Designing a minibinder against a bacterial metallopeptidase family protein

The target is a bacterial protein of the metallopeptidase family, and the sequence used here may be one domain of it.

Target sequence: MAEDFEEQIRAALDLVPLDLAKGLENVVVVVEDEDPGDRDIFGSFHGVPLTERSSFGPSPPATITIYQRPLEEAFADPDELRREIRITVLHELAHYFGIDESRLGELGYE

The site comprises a helix bearing Glu6, Glu7, Ile9, Arg10, Leu13 and Asp14, a stretch around Leu18, Lys22 and Leu24, and a valine-rich strand from Asn26 to Glu32. The binder has 79 residues and begins by pairing its first strand with that target strand, with its first two helices alongside.

Starting binder sequence: SKVLFPLNGEEVIFEREARQQIEGAIEDLSGEHKEEVRRMRFEFERRLRELPLSIEEKKEKTREFLRIIREVVEELKRQ

Structure prediction before any mutation:
């Protein structure tokens, strides 16, 4: 159950355009049951986007959190769940890369 | 409890490349045989992540695994 969820997150990484994937540094993915402040959100991003990290000094890791409970509750069909996990991961990575989510998807298909 | 895994761009890329090589190698196998090889890849990747290896060591073990996969594919074709 948890391993299937984690593996679907990892599989979403295959959709990141190769040039952008090279920039995945100092990023951590966290899976939690739910956000205590909003039990309906599917994911969150915390940290400094890549485009803003050229400043002096080391930055703390950026964090992408994927919330398992609301995703599994919203999408009982396994194919729908897989698709929504993919969408959620790419959405949060778009924040890290500092680009529009639709643009990330387009680059991944090319 | 929480699942925490760091992302490393170089690791993401070489894992993607290895998966592509495996999918190419199994293209002509039956669906059942394809799934057998995919299970081997999944378990290999899981075990590799649990080891305290450098990126270069992970690449070396992945190349060795791909060599083993090619032998497995040849054996499955004989069936």
């Amino acid at each position: 159950m948890a391993e299937d969820f984690e593996e679907q997150i990892r599989a979403a990484l295959d959709l990141v355009p190769l040039d952008l994937a090279k920039g995945l540094e100092n990023v951590v993915v966290v899976v939690e049951d739910e956000d205590p402040g909003d039990r309906d959100i599917f994911g969150s991003f915390h940290g400094v986007p890549l485009t803003e990290r050229s400043s002096f000094g080391p930055s703390p890791p950026a964090t992408i959190t994927i919330y398992q409970r609301p995703l599994e509750e919203a999408f009982a069909d396994p194919d729908e769940l897989r698709r929504e996990i993919r969408i959620t991961v790419l959405h949060e990575l778009a924040h890290y890369f500092g680009i529009d989510e639709s643009r990330l998807g387009e680059l991944g298909y090319e | 409890s929480k699942v925490l895994f760091p992302l490393n761009g170089e690791e993401v890329i070489f894992e993607r490349e290895a998966r592509q090589q495996i999918e190419g190698a199994i293209e002509d196998l039956s669906g059942e045989h394809k799934e057998e090889v995919r299970r081997m890849r999944f378990e290999f990747e899981r075990r590799l992540r649990e080891l305290p290896l450098s990126i270069e060591e992970k690449k070396e073990k992945t190349r060795e695994f791909l060599r083993i996969i090619r032998e497995v594919v040849e054996e499955l074709k004989r069936q």

All structures and binding outcomes here come from computation, not measurement. Each design makes one or more swaps in the binder and is compared with the parent sequence, the best so far.

What does Phe5Trp do in the binder's strand? The modelled interface improves. Tryptophan keeps phenylalanine's packing against the target's Ile9, Arg10 and Val29 and its backbone hydrogen bond to Val29, but leaves Glu6. Elsewhere, binder Arg16 gains a salt bridge to the target's Asp14, so the benefit may come from small adjustments across the interface. The swap is carried forward.

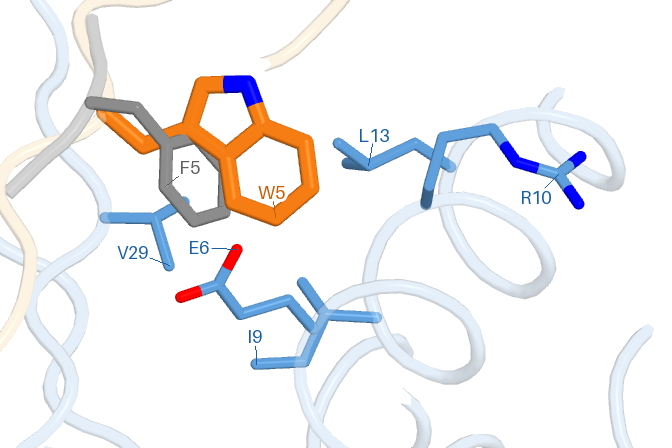
Phe5Trp near the target's Ile9, Arg10 and Val29, with the old side chain gray, the new one orange and target residues blue. Throughout, dashed lines are the polar contacts of just the one model drawn; the discussion ignores those that don't recur across predictions.

How does Val3Ala+Val12Gln+Phe42Met fare, spread over the strand and two helices? Predicted binding is reduced. In the parent sequence, Val3 rests on the target's Glu6 and Val31, Val12 grazes Ala21 and Leu24, and Phe42 lies against Glu3, Glu6 and Glu7. The new design cannot be placed reliably. Lost nonpolar packing is a plausible cause, but no single swap can be blamed.

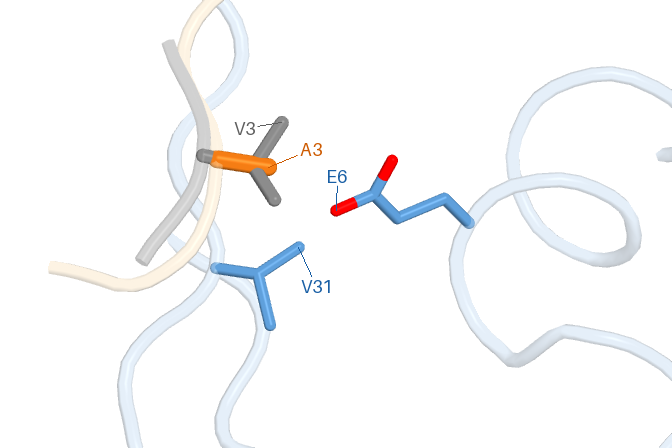
Val3Ala beside the target's Glu6 and Val31.

What about Arg39Leu, in the second helix? It is predicted to be damaging, and no dependable complex emerges. Arg39 has no lasting contact with the target, so the contacts do not explain the loss.

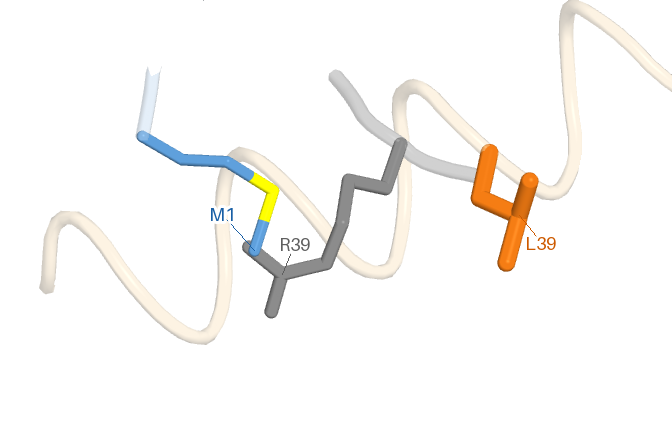
Arg39Leu with the target's Met1.

What happens with Pro6Ile+Gly9Ala+Gly31Pro? This design is more likely to bind, by the model. Ile6, like the proline, only brushes the target's strand, and binder position 31 stays clear of the target. Ala9 keeps glycine's backbone hydrogen bond to the target's Leu24 and adds packing on Lys22, while binder Leu7 and Asn8 gain hydrogen bonds to the backbone of the target's Asn26. Removing proline may make the strand more regular, though this design cannot apportion the credit. All three swaps enter the parent sequence.

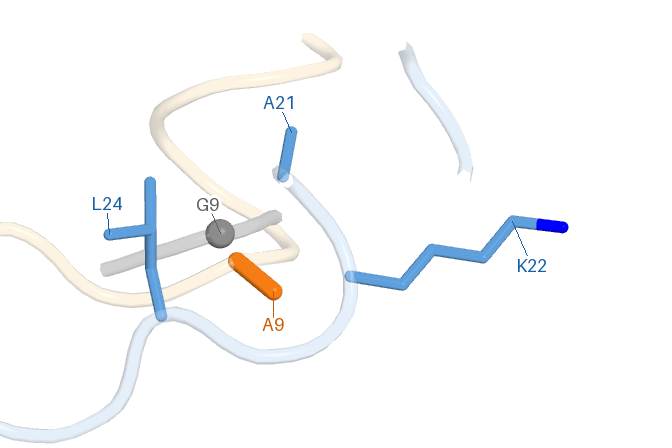
Gly9Ala near the target's Ala21, Lys22 and Leu24.

What if Trp5Phe now restores the original ring? Predicted binding is improved, and phenylalanine stays. Both rings pack on the target's Ile9, Arg10, Leu13 and Val29, with the same backbone bond to Val29, so the contacts offer no explanation. Each ring has now beaten the other, which suggests that the preference depends on the surrounding sequence.

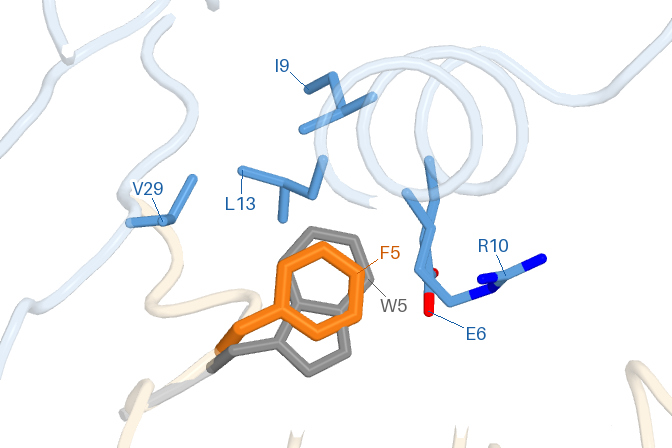
Trp5Phe among the target's Ile9, Arg10, Leu13 and Val29.

How does the strand respond to Val3Gly? The modelled interface deteriorates sharply. Val3 by now packs on the target's Val28, whereas the glycine design finds no convincing position on the target. Branched valine favors strands, and glycine is flexible and has no side chain, so the swap probably costs both packing and strand stability.

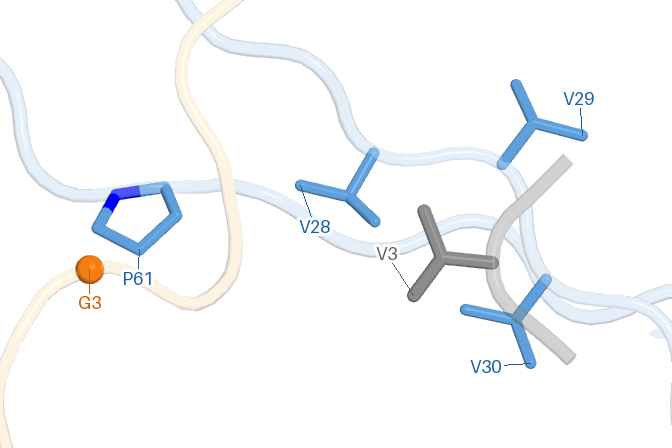
Val3Gly, laid onto the parent sequence's pose, with the target's Val28, Val29 and Val30.

What follows from Arg16Tyr+Arg19Asp+Phe42His, across the first two helices? The combination is predicted to be highly damaging. Both arginines form salt bridges with the target's Asp14, Arg16 also hydrogen bonds to the backbone of Leu13, Asp14 and Val16, and Phe42 lies on Glu6 and Glu7. After the swaps, the binding arrangement is uncertain. Removing positive charges and bringing an acid near Asp14 could account for this, although the individual effects cannot be separated.

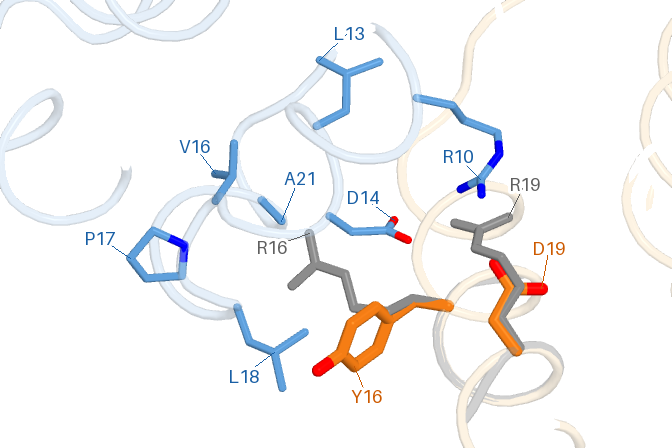
Arg16Tyr and Arg19Asp, laid onto the parent sequence's pose, near the target's Arg10, Leu13, Asp14 and Val16.

What does Phe42Met do on its own? Predicted binding is essentially unchanged. Methionine keeps the packing on the target's Glu7 and gives up Glu6, so a flexible nonpolar chain seems able to stand in for the ring. This also casts suspicion on the valine swaps that accompanied it earlier, albeit in a different background. The parent sequence keeps Phe42.

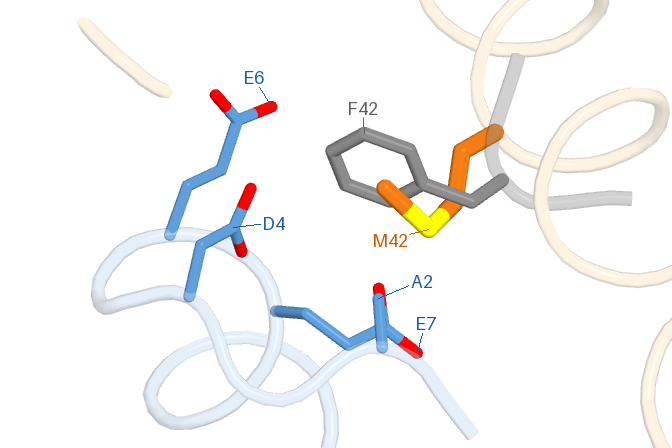
Phe42Met beside the target's Glu6 and Glu7.

How does Asn8Asp fare, at the end of the strand? The design is less likely to bind, by the model. Aspartate retains asparagine's hydrogen bond to the backbone of the target's Asn26, but it also comes up against Glu25. The two side chains have nearly the same shape, which makes repulsion between the acids a likely explanation.

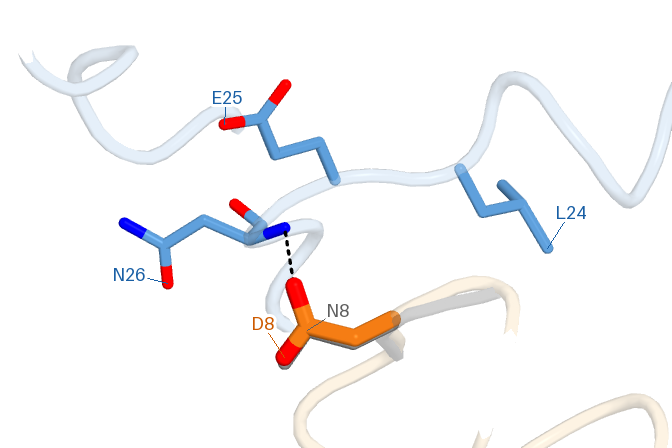
Asn8Asp near the target's Glu25 and Asn26.

What is the effect of Thr62Ile, in the third helix? It is predicted to be advantageous and joins the parent sequence. Neither residue has a steady contact with the target. Isoleucine is more hydrophobic and suits a helix better, so it may stabilize the binder's fold, but the interface itself gives no reason.

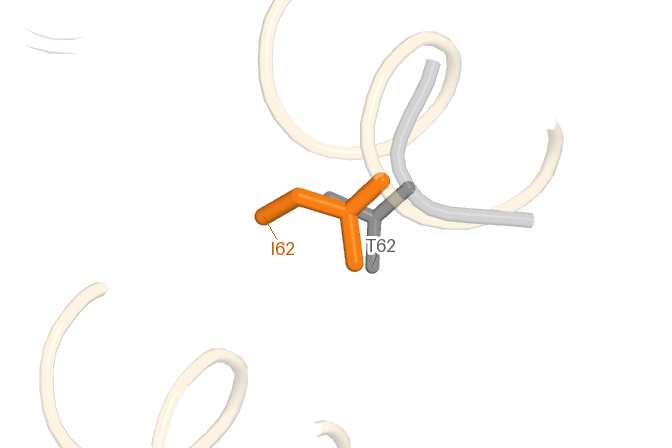
Thr62Ile, with no target residue close enough to be drawn.

What comes of Arg41Lys, in the second helix? Predicted binding is reduced. Arg41 forms a salt bridge with the target's Glu7, and lysine holds no persistent contact. The charge is the same, so arginine's longer reach and broad guanidinium group are probably what matter.

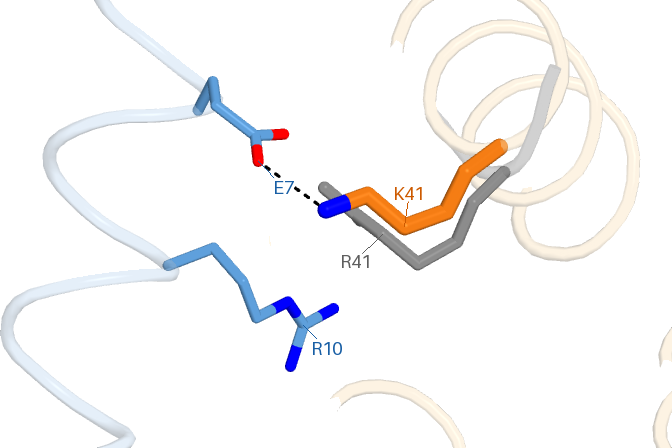
Arg41Lys with the target's Glu7 and Arg10.

And Glu43Asn, two residues along? The swap is predicted to be tolerated, with no clear gain, and is not kept. Neither side chain engages the target, which fits a position where one polar residue can replace another.

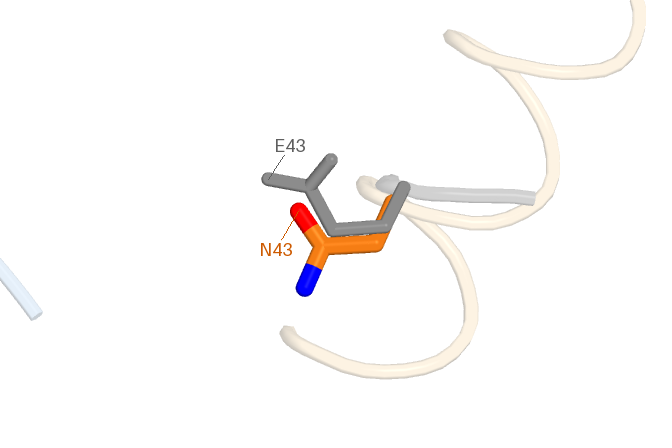
Glu43Asn, with no target residue within drawing range.

What does Arg19Gln do in the first helix? The modelled interface deteriorates greatly. Arg19 packs on the target's Arg10, despite their like charges, and forms a salt bridge with Asp14. Glutamine manages only a hydrogen bond to Asp14, and the bridge from binder Arg41 to the target's Glu7 disappears too. The charge pair with Asp14 appears to be worth much more than relief from repulsion by Arg10.

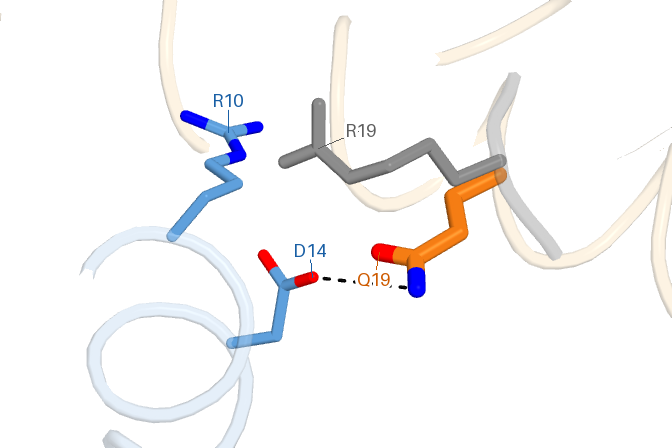
Arg19Gln facing the target's Arg10 and Asp14.

What happens when Ala9Gly reverses an earlier swap? Binding becomes less likely, by the model. The backbone bond to the target's Leu24 survives, but the packing on Lys22 goes, and binder Ile13 loses touch with the target's Leu18. This isolates a contribution from alanine, whose methyl group presumably fills a small space while steadying the start of the helix.

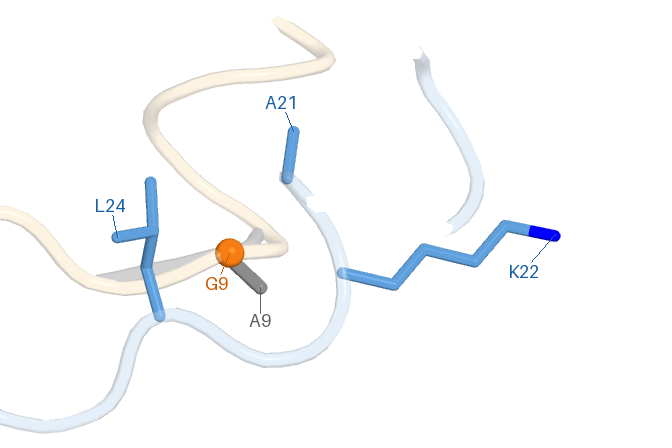
Ala9Gly near the target's Ala21, Lys22 and Leu24.

How does Lys2Met fare, at the start of the strand? Predicted binding stays about the same, and Lys2 remains. Methionine loses the salt bridge to the target's Glu6 but preserves the backbone hydrogen bond to Val31. The main chain seems to do the useful work here, so not every salt bridge is equally valuable.

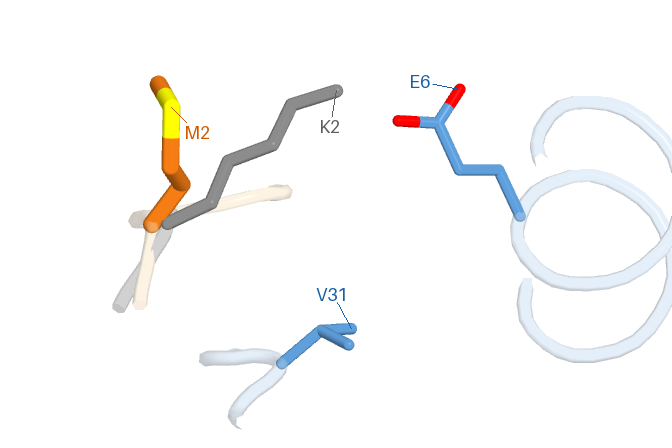
Lys2Met with the target's Glu6 and Val31.

What about Phe5Leu+Ile6Arg+Glu45Lys, in the strand and second helix? Predicted binding is severely reduced. In the parent sequence, Phe5 covers the target's Ile9, Arg10, Leu13 and Val29, Ile6 skims Asn26 through Val28, and Glu45 sits near the like-charged Glu7. Although Lys45 might seem a better match for that acid, the design has no trustworthy docked structure. Losing the aromatic ring is one possible cause, but none of these swaps is tested alone.

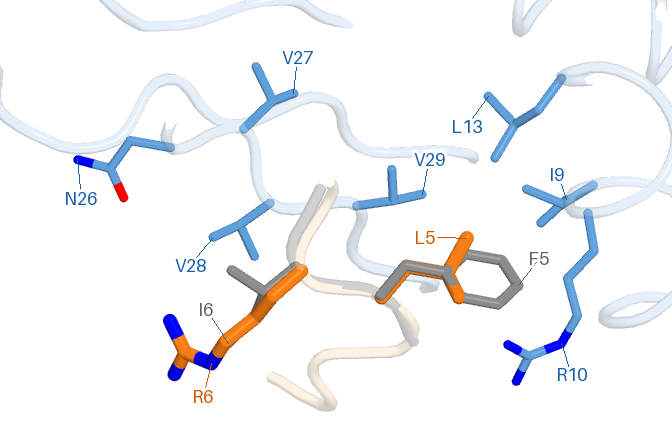
Phe5Leu and Ile6Arg near the target's Ile9, Arg10, Leu13 and Asn26 through Val29.

What does Ile13Tyr bring to the first helix? It is predicted to be very damaging. Isoleucine packs on the target's Leu18 and Lys22. Tyrosine keeps these contacts, reaches Ala21 and hydrogen bonds to the backbone of Leu18, so lost contacts cannot be the reason. The bulky, partly polar ring may fit this patch less well than a compact aliphatic chain.

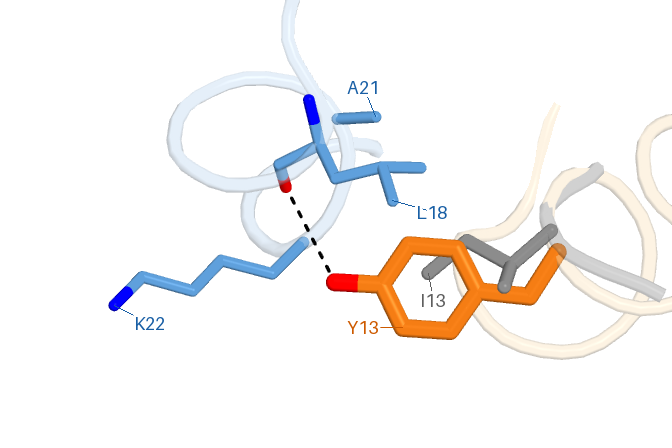
Ile13Tyr against the target's Leu18, Ala21 and Lys22.

How does Asn8His+Arg46Ala+Arg49Asn turn out? The design is far less likely to bind, by the model. His8 preserves the hydrogen bond to the backbone of the target's Asn26 and adds packing there. However, Arg46's light touch on the target's Glu3 and Glu6 and Arg49's salt bridge to Glu6 vanish, and binder Phe5 slips off the target's Ile9. Removing positive charge opposite an acidic helix may be responsible, though histidine could share the blame.

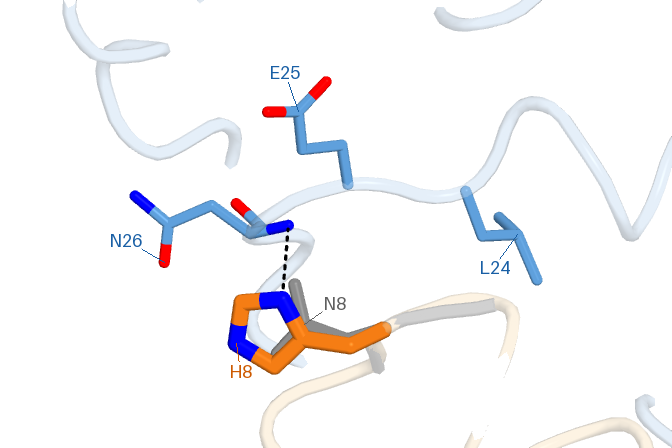
Asn8His near the target's Leu24, Glu25 and Asn26.

What does Val12Ile do in the first helix? The modelled interface deteriorates. Valine packs on the target's Leu24, while isoleucine, although larger, makes no stable contact. The extra carbon perhaps prevents the side chain from settling into the same space.

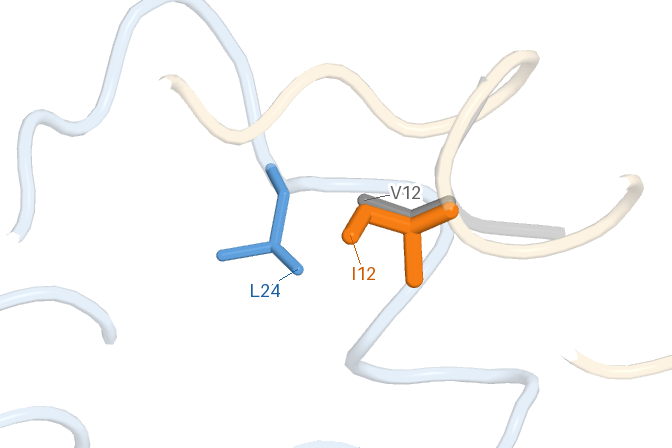
Val12Ile beside the target's Leu24.

The best design overall is the one made by Thr62Ile. It differs from the start by Pro6Ile+Gly9Ala+Gly31Pro+Thr62Ile, with position 5 back at phenylalanine. Its predicted binding is greatly improved over the start, and its interface is modelled with confidence.

Final binder sequence: SKVLFILNAEEVIFEREARQQIEGAIEDLSPEHKEEVRRMRFEFERRLRELPLSIEEKKEKIREFLRIIREVVEELKRQ

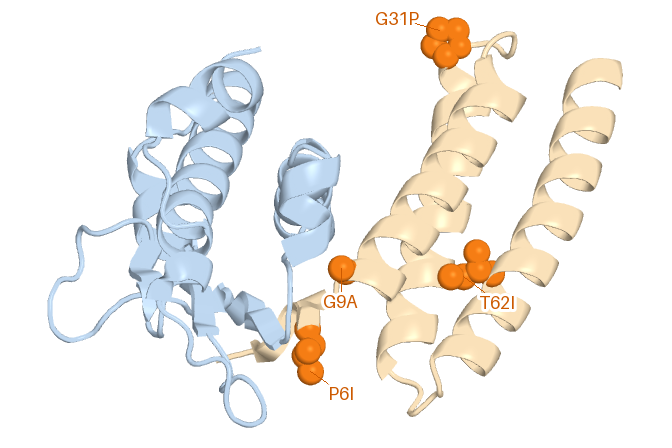
The whole final complex, with the target pale blue, the binder pale orange and side chains that differ from the start as orange spheres.

So what does this target want from a binder? The predictions favor a strand that pairs with the target's backbone from Asn26 to Val31. Along it, binder Val3 meets the target's Val28, an aromatic ring at binder position 5 covers Ile9, Arg10, Leu13 and Val29, and binder Leu7 packs on Leu13, Leu24, Val27 and Val29. Phenylalanine is the preferred ring in the final background, and neutral Asn8 suits the strand's end. In the binder's first helix, they favor compact nonpolar residues, Ala9, Val12 and Ile13, against the target's Leu18, Lys22 and Leu24.

They also favor arginines facing the target's acids, most clearly binder Arg19 for Asp14 and Arg41 for Glu7. Binder Arg16 and Arg49 look useful, but are changed only alongside other swaps. Away from the target, Ile62 and Arg39 are worth keeping, while binder positions 2, 42 and 43 allow some variation. The predictions argue against glycine at binder positions 3 and 9, an acid at 8, extra bulk at 12 or 13, and giving up the arginines at 19 and 41.